# Mutating a minibinder against a Streptomyces helicase associated domain-containing protein

The target was a helicase associated domain-containing protein from Streptomyces.

Target sequence, possibly a single domain: ITPEAAARRRTSRIYPASPGLAHARAYATLNGHLACSKDTHHDGFALGDWLTQKRRAARQGRLSPTTAHALENLDPWWCPPWPHPWQRTYQQAKLHHHTGQDHCPTLQQWTEQQRTHWTTLHPTQQKLLSAIGIHPG

Starting minibinder, 83 residues: SEYYIFEIGGEDFSLFMVVDENGNVYPSTKIYSPRLEPLRREFLRFVRRVERERMTFEEAAREFRKFLDELDRLLEELERAAQ

This is the structural model for those sequences.
């Protein structure tokens, strides 16, 4: 291994960030995702509204590449090609799966609907569901 | 007012802190290899110091660069121990 290869073991950067991106980073650290409701606030910041605006900008091709990449690093599915309410419910199901609370009636009904309509799901939705133990019926 | 992000990335870890204009510090640590767990401990120790001492941006940037030197030495030690 060359000395030049050894010198590339890590990167570092100091940069200014908007309050929205800073709050998104903190939220994702605590929750593991950015699939919060539109009304969600983090430390008094209207994060849900901010993310909704960023999703709109991204879908319109108006979001800066730097901001898009930062958000993708926090949650690769922060702006999925399927409806946001699905992503929000998926994250609830994922949390209950990891905490052993799989018997919530509302989530059980939602889960059964996913199994029944499996072939209409985006392939990535199928992979996400499979990873938390939900398989076609 | 501006927030600043101090970020360190590597193959199996991601460490960052956000410093707001009031001196509050919000860390995030992700370690993907258990062997690198000492990086989390040392980084969080540094984060607590930045917040406790209420460092200005310039102070935090200077101390961050010193921390990077210490981190590099720790990474070399951890890699050597893995051989």
């Amino acid at each position: 291994i060359t000395p030049e290869a050894a010198a590339r073991r890590r990167t570092s950067r100091i940069y200014p960030a908007s309050p929205g991106l800073a709050h998104a980073r903190a939220y994702a650290t605590l929750n593991g995702h950015l699939a919060c409701s539109k009304d969600t606030h983090h430390d008094g910041f209207a994060l849900g509204d901010w993310l909704t605006q960023k999703r709109r900008a991204a879908r319109q091709g108006r979001l800066s590449p730097t901001t898009a990449h930062a958000l993708e690093n926090l949650d690769p599915w922060w702006c999925p090609p399927w409806p946001h309410p699905w992503q929000r419910t998926y994250q609830q199901a994922k949390l209950h799966h990891h905490t052993g609370q799989d018997h919530c009636p509302t989530l059980q009904q939602w889960t059964e609907q996913q199994r029944t309509h499996w072939t209409t799901l985006h392939p990535t939705q199928q992979k996400l569901l499979s990873a938390i133990g939900i398989h076609p019926g | 007012s501006e927030y600043y992000i101090f970020e360190i990335g590597g193959e199996d870890f991601s460490l960052f802190m956000v410093v707001d204009e009031n001196g509050n510090v919000y860390p995030s640590t992700k370690i993907y290899s258990p062997r690198l767990e000492p990086l989390r401990r040392e980084f969080l120790r540094f984060v607590r110091r930045v917040e406790r001492e209420r460092m200005t941006f310039e102070e935090a940037a200077r101390e961050f660069r010193k921390f990077l030197d210490e981190l590099d030495r720790l990474l070399e030690e951890l890699e050597r121990a893995a051989q």

Every structure and binding change here was predicted by computation, not observed in an experiment.

## Tyr4Trp + Phe6Val

What Tyr4Trp + Phe6Val did, basically, was reduce predicted binding. Both mutations sat in the binder's first strand, where one enlarged an aromatic side chain and the other removed a ring. Neither this design nor the starting one could be placed reliably on the target, so no contacts explained the loss. The starting design remained the parent sequence, the one on which new mutations were made.

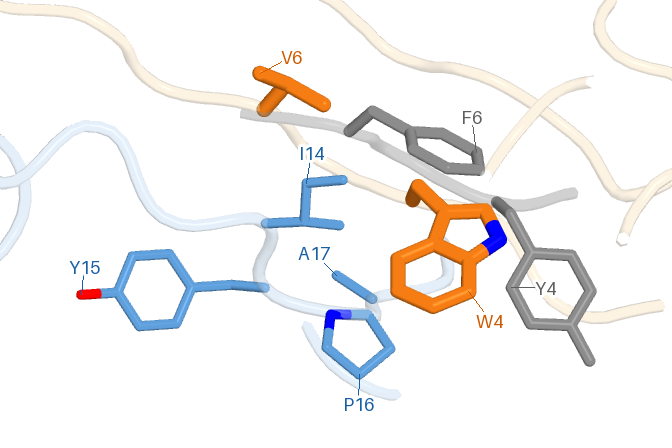
Tyr4Trp + Phe6Val near target Ile14, Tyr15 and Pro16, with the old binder laid onto the new pose, old side chains in gray, new ones in orange and target residues in blue. These views use one predicted model apiece and draw its polar contacts as dashes; the text counts only contacts that most of the models share.

## Phe6Val + Leu75Ile

The Phe6Val + Leu75Ile mutations largely spared predicted affinity for the target. This time the valine came with a swap between hydrophobic isomers in the binder's second helix. The binder's placement was still uncertain, and neither mutation was kept.

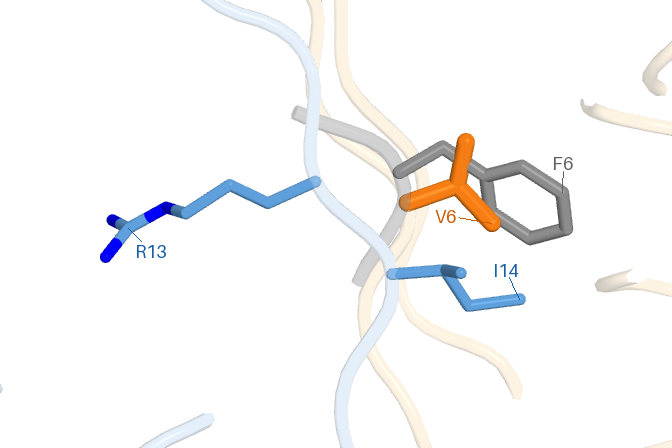
Phe6Val beside target Arg13 and Ile14.

## Lys30Glu

As for Lys30Glu, it seemed not to matter for predicted binding. Reversing this charge in the binder's third strand produced no dependable interface to interpret, and the parent sequence stayed as it was.

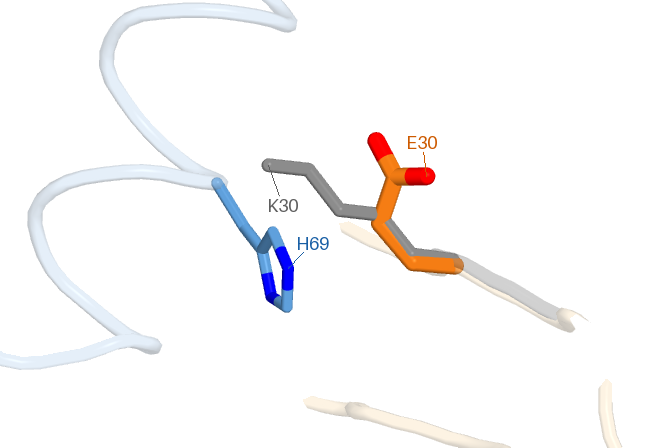
Lys30Glu and target His69, with the old binder overlaid on the new pose.

## Tyr3Lys + Phe64Ser

By the prediction, Tyr3Lys + Phe64Ser left the binder holding the target about as tightly as before. Aromatic rings in its first strand and second helix gave way to polar side chains. Since neither version had a well-defined way of sitting on the target, there may have been little to lose. Both mutations were dropped.

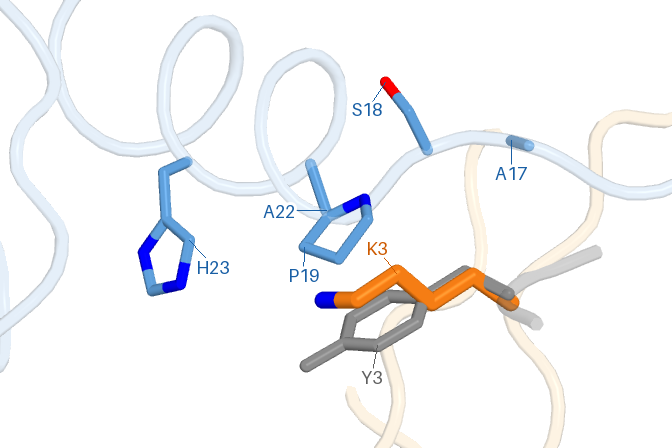
Tyr3Lys near target Ala17, Pro19 and Ala22.

## Tyr4Trp + Tyr26Phe

The predicted affinity of the Tyr4Trp + Tyr26Phe design, set against the parent sequence, came out ahead. Now there was an interface to look at. Trp4, in the binder's first strand, lay against target Tyr15 and Pro16, while Phe26, in its third strand, rested on target Arg25.

Tryptophan offers a broad face to neighboring rings, and phenylalanine lacks the hydroxyl that makes tyrosine harder to bury. Either could have helped, although Tyr4Trp had already appeared in a losing pair. Both entered the parent sequence.

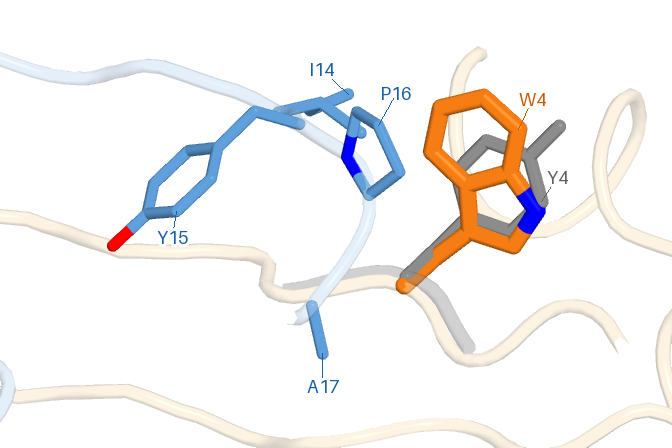
Tyr4Trp near target Tyr15 and Pro16, with the old binder overlaid on the new pose.

## Phe26Val

What Phe26Val did, basically, was leave predicted binding about where it was. The binder's ring had leaned on target Arg25, whereas the shorter valine only grazed target Arg25 and Asn73. So that ring contact apparently mattered little in this arrangement. The parent sequence retained Phe26.

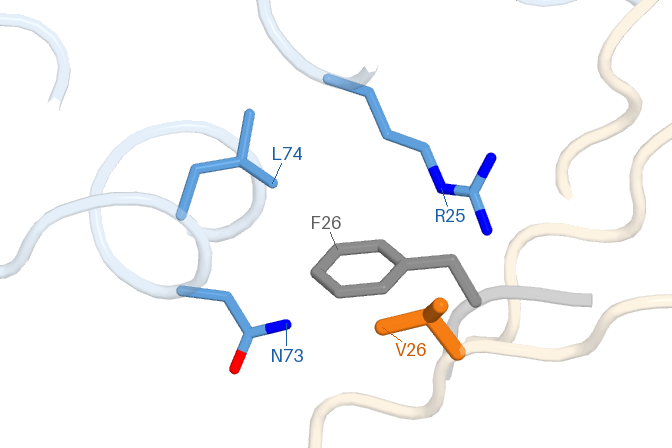
Phe26Val beside target Arg25, Asn73 and Leu74.

## Phe16Val

The Phe16Val mutation boosted predicted affinity for the target. In the binder's second strand, Phe16 had touched target Ala70. With valine there, the binder shifted and this position met target Thr29 instead.

The first strand gained too: binder Trp4 reached target Ile14, and binder Ile5 settled against target Ala22 and Arg25. One reading is that the bulky ring had been holding the binder's sheet away from a better fit. Val16 was carried forward.

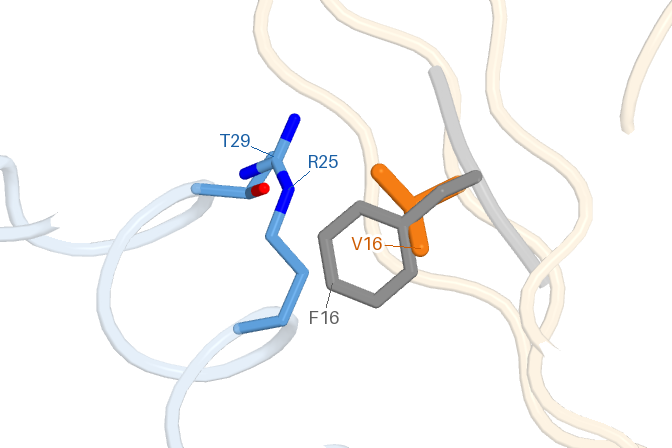
Phe16Val near target Arg25 and Thr29, with the old binder overlaid on the new pose.

## Tyr3Met

Tyr3Met seemed to hurt predicted binding. Binder Tyr3 had made a backbone hydrogen bond with target Ala17 while its ring covered Pro19 and Ala22 in a target helix. Methionine kept the backbone bond but left Pro19, touching target Ala17, Ala22 and Arg25.

The binder also moved. Its Ile5 and Glu7 found target Thr66 and its Asp20 formed a salt bridge with target Arg25, but the Trp4 and Ile5 contacts gained with Val16 disappeared. Perhaps a flexible chain held the strand in place less well than a ring. Tyr3 stayed.

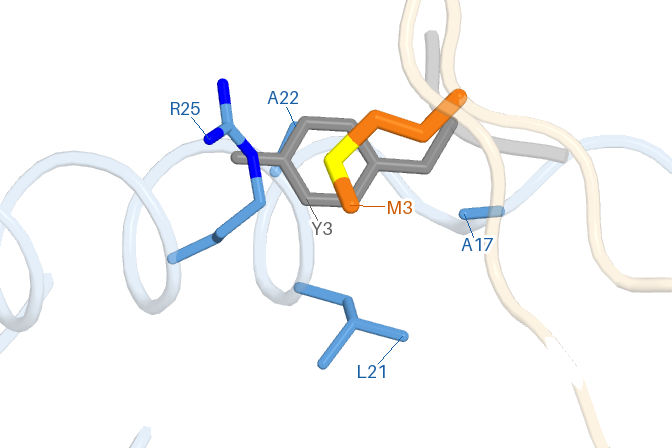
Tyr3Met near target Ala17, Ala22 and Arg25, with the old binder overlaid on the new pose.

## Lys30Pro

In the computation, Lys30Pro left the binder holding the target far less tightly. Binder Lys30 had only brushed target Thr29 and Leu30. Proline sat more firmly against Thr29, but nearby binder Ser28 lost its packing with both of those target residues.

Proline restricts the backbone and has no amide hydrogen to donate, so it usually suits a strand poorly. The likely cost was a disturbed third strand, and the mutation was discarded.

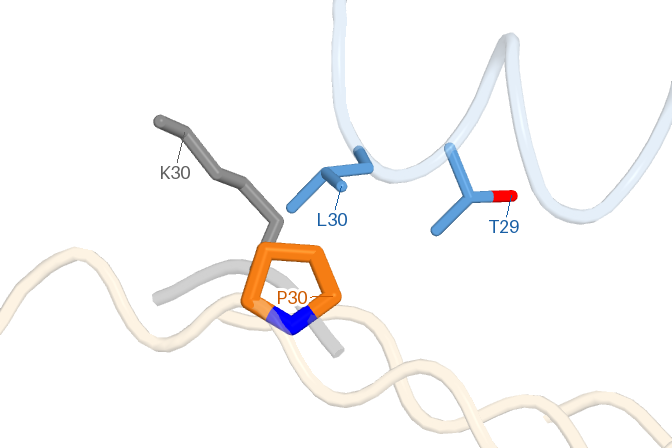
Lys30Pro beside target Thr29 and Leu30.

## Tyr3Val

Set against the parent sequence, the Tyr3Val design came out far behind in predicted affinity. Valine preserved the backbone bond to target Ala17 and touched target Ala17 and Pro19, but it no longer reached Ala22. Farther along, binder Val16 lost target Thr29, and binder Ser28 lost its packing against target Leu30.

Valine is hydrophobic and comfortable in strands, so those properties alone were apparently not enough. The reach of the tyrosine ring seemed to count, and the parent sequence kept it.

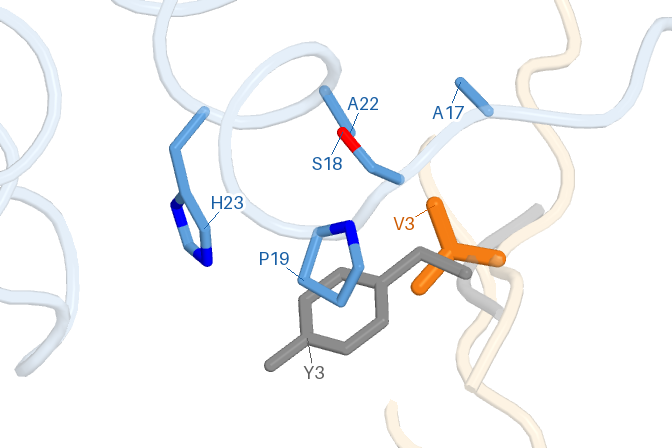
Tyr3Val near target Ala17, Pro19 and Ala22.

## Glu2Asn

What Glu2Asn did, basically, was boost predicted binding. This residue sat in the loop just before the binder's first strand, and it touched target Pro16 both before and after. The only other contact change was a loss, with binder Trp4 leaving target Ile14.

The contacts therefore did not explain the gain, though a shorter, neutral side chain may have been easier to accommodate beside a proline. Asn2 joined the parent sequence.

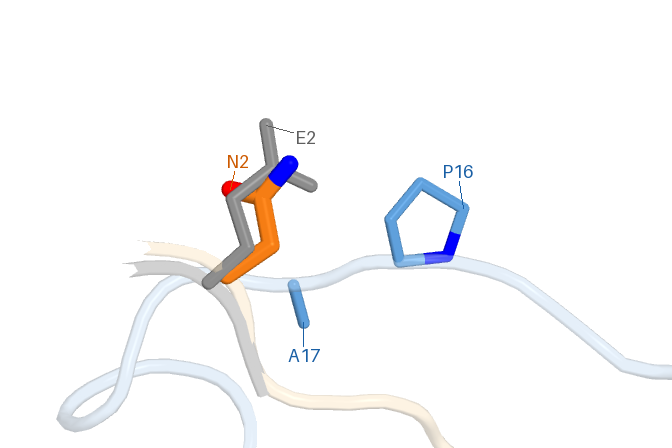
Glu2Asn beside target Pro16 and Ala17.

## Gly9Asp + Pro27Ala

The Gly9Asp + Pro27Ala mutations raised predicted affinity for the target. In the binder's first strand, Asp9 preserved glycine's backbone hydrogen bond with target Thr11 and added a salt bridge to the positively charged target Arg25.

Binder position 27 made no lasting target contact as either proline or alanine. Its neighbor Phe26, however, gained target His23, Ala26 and His42, while binder Ser28 lost its packing against target Leu30. Removing proline may have relaxed the third strand, but that effect could not be separated from the new charge pair. Both mutations were carried forward.

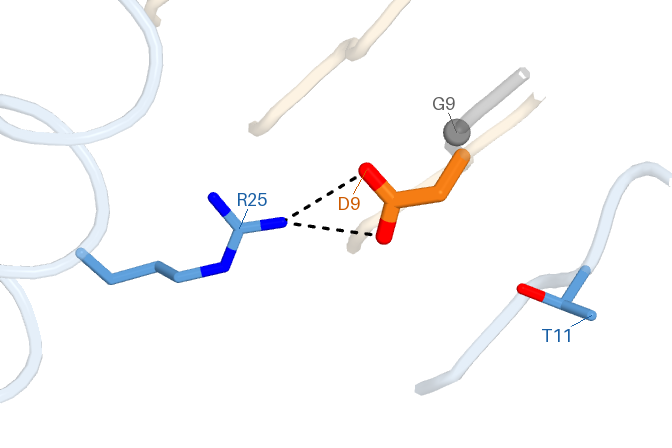
Gly9Asp with target Thr11 and Arg25.

## Ser28Gly + Glu79Asp

Together, Ser28Gly + Glu79Asp seemed to hurt predicted binding. Ser28, in the binder's third strand, had hydrogen bonded to the backbone of target Ala26 and Leu30 and nestled against target Ala26 and Thr29. Glycine lost the bonds and kept only glancing contact.

In the binder's second helix, position 79 traded contact with target Ile1 for a salt bridge to target Arg9. Binder Asp12 also paired with that arginine, although binder Arg35 brought a like charge close to it, and binder Phe26 gained target Ala22. Either mutation could have caused the decline, and neither was kept.

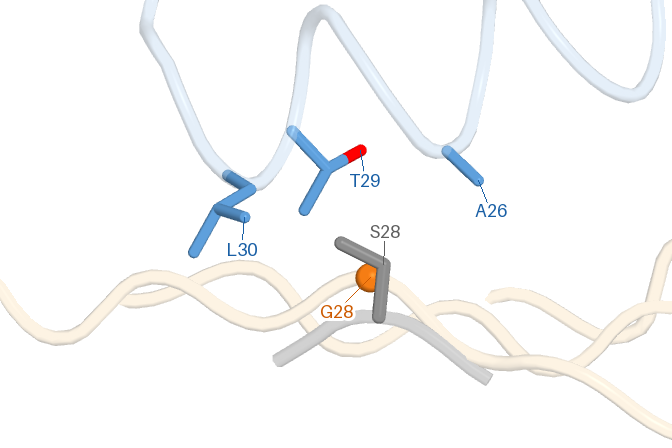
Ser28Gly, from the double mutant, near target Ala26, Thr29 and Leu30.

## Ser28Gly

Alone, Ser28Gly was predicted to leave the binder holding the target less tightly. Again the hydrogen bonds vanished, glycine scarcely reached target Ala26 and Thr29, and binder Phe26 picked up target Ala22.

So losing serine was enough to do harm without Glu79Asp. Its small hydroxyl-bearing side chain probably fastened the strand to the target helix, and glycine's flexibility may have added to the cost. Ser28 stayed.

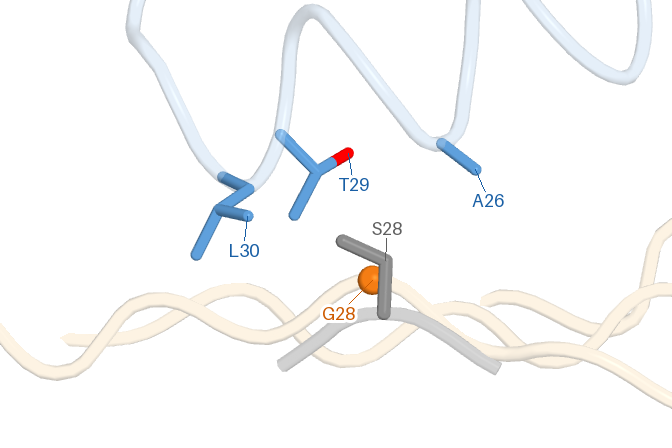
Ser28Gly alone, near target Ala26, Thr29 and Leu30.

## Lys30Arg + Leu75Tyr

The computed affinity of the Lys30Arg + Leu75Tyr design came out roughly even with that of the parent sequence. Binder Arg30 preserved lysine's positive charge and its contact with target Thr29. In the second helix, binder Tyr75 reached target Arg9, where leucine had made no consistent contact. That extra contact brought no evident net benefit, and the parent sequence was unchanged.

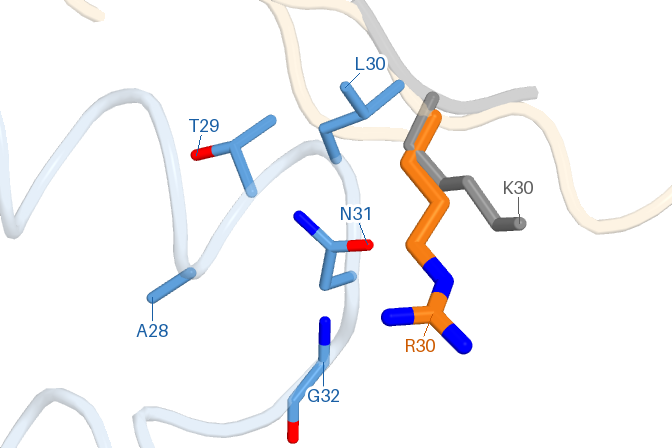
Lys30Arg near target Thr29, Leu30 and Asn31.

## Tyr3Ser + Glu76Ala

What Tyr3Ser + Glu76Ala did was sharply reduce predicted binding. Binder Ser3 kept the backbone bond to target Ala17 and hydrogen bonded to target Arg25, but the ring's cover over target Pro19 and Ala22 was gone. The binder shifted, its Asn2 leaving target Pro16 and its Ile5 leaving target Ala22 and Arg25.

There were new contacts as well. Ala76 in the binder's second helix touched target Pro3, where glutamate had had no stable partner, and binder Glu7 and Phe26 met target Thr66 and Arg25, respectively. The earlier single mutations made loss of Tyr3 the likelier culprit, though this pair did not isolate it. Both were dropped.

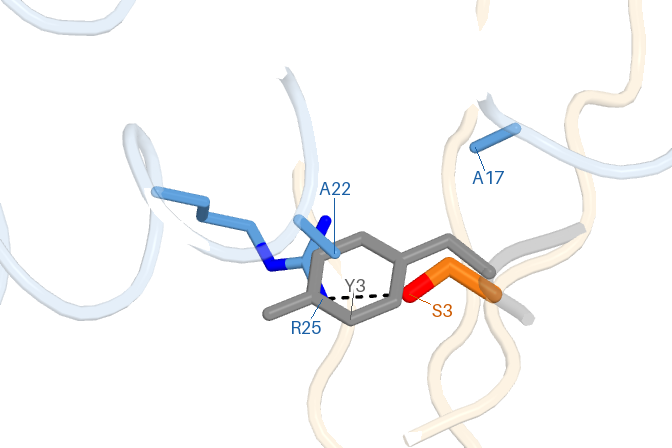
Tyr3Ser near target Ala17, Ala22 and Arg25, with the old binder overlaid on the new pose.

## Phe26Tyr

The Phe26Tyr mutation, a return to the starting residue, severely compromised predicted affinity. Binder Phe26 had fitted among target His23, Ala26, His42 and Asp43. Tyrosine retained only Asp43, and binder Val18 lost target Ala22.

The added hydroxyl may have been too bulky or too polar for that site. Valine had been tolerated here earlier, but that was before the ring had acquired these neighbors, so the position's demands seemed to depend on how the binder sat. Phe26 stayed.

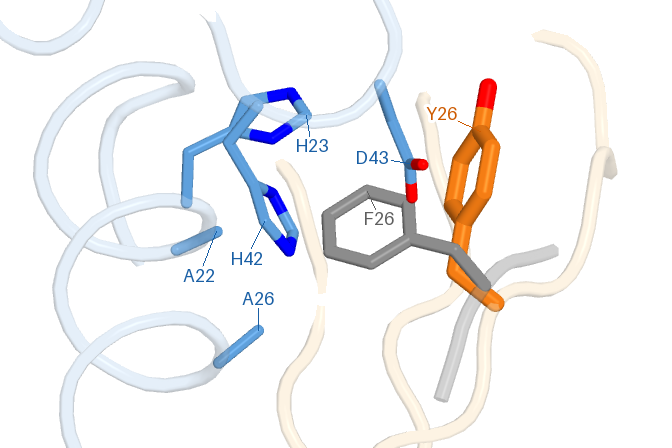
Phe26Tyr among target His23, Ala26, His42 and Asp43.

## Trp4Arg + Ser28Phe

Trp4Arg + Ser28Phe seemed to hurt predicted binding badly. Binder Arg4 kept tryptophan's contact with target Tyr15 but exchanged target Pro16 for Ile14. Binder Phe28 touched target Ala26, Thr29 and His42, but could not supply serine's hydrogen bonds.

Binder Asn2 left target Pro16 for a backbone bond with target Ala17, and binder Tyr3 gained packing with target Ala17 and Ser18. Meanwhile, binder Val16 and Val18 lost target Thr29 and Ala22, respectively. The large ring might have wedged the sheet away from the target helix, but the blame could not be assigned to either mutation alone. Neither was kept.

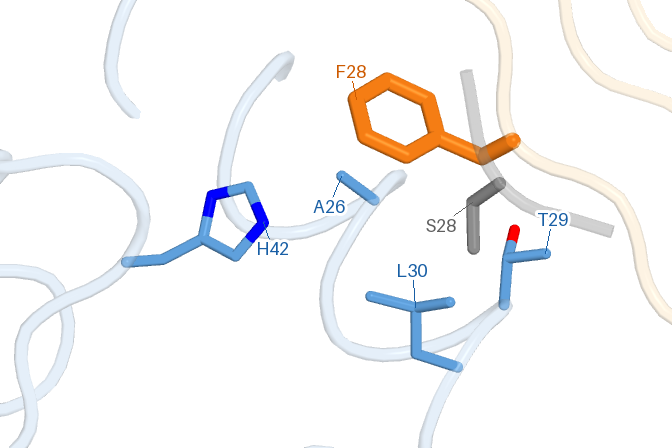
Ser28Phe near target Ala26, Thr29, Leu30 and His42.

## The resulting design and what the predictions favored

The best design was the parent sequence established by Gly9Asp + Pro27Ala. Altogether it carried Glu2Asn + Tyr4Trp + Gly9Asp + Phe16Val + Tyr26Phe + Pro27Ala. It had a confidently modelled interface and was predicted to bind far better than the starting design.

Its sequence: SNYWIFEIDGEDFSLVMVVDENGNVFASTKIYSPRLEPLRREFLRFVRRVERERMTFEEAAREFRKFLDELDRLLEELERAAQ

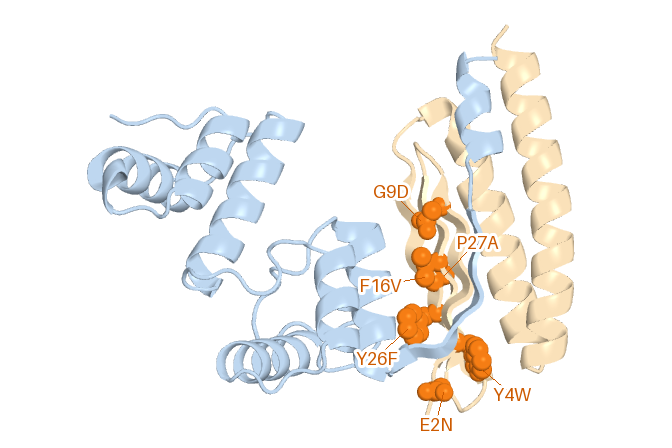
The whole final complex, with the target in pale blue, the binder in pale orange and side chains that differ from the start as orange spheres.

So what did this target want? The predictions favored a binder strand paired with the target's own, with binder Tyr3, Ile5, Glu7 and Asp9 making backbone hydrogen bonds to target Ala17, Tyr15, Arg13 and Thr11, respectively. Along that strand they favored an aromatic ring at position 3 spanning target Pro19 and Ala22, preceded by a neutral asparagine. The best design also placed Trp4 over target Tyr15 and Pro16, and acidic side chains at 7 and 9 toward target Arg25, although none of these was tested alone.

Against the target helix, the predictions favored a compact hydrophobic residue at binder position 16, phenylalanine at 26 and a small hydrogen-bonding serine at 28. The binder's second helix completed the interface, with Phe57, Phe64 and Leu68 covering target Ser12 and Ile14 between them, and Asp72 pairing with target Arg10.

Once that interface had formed, the predictions argued against smaller or more flexible replacements for binder Tyr3, an added hydroxyl at 26, glycine at 28 and proline at 30. Several unfavorable designs made new contacts, even salt bridges, so a gain in one place was worth weighing against what the binder's sheet lost elsewhere.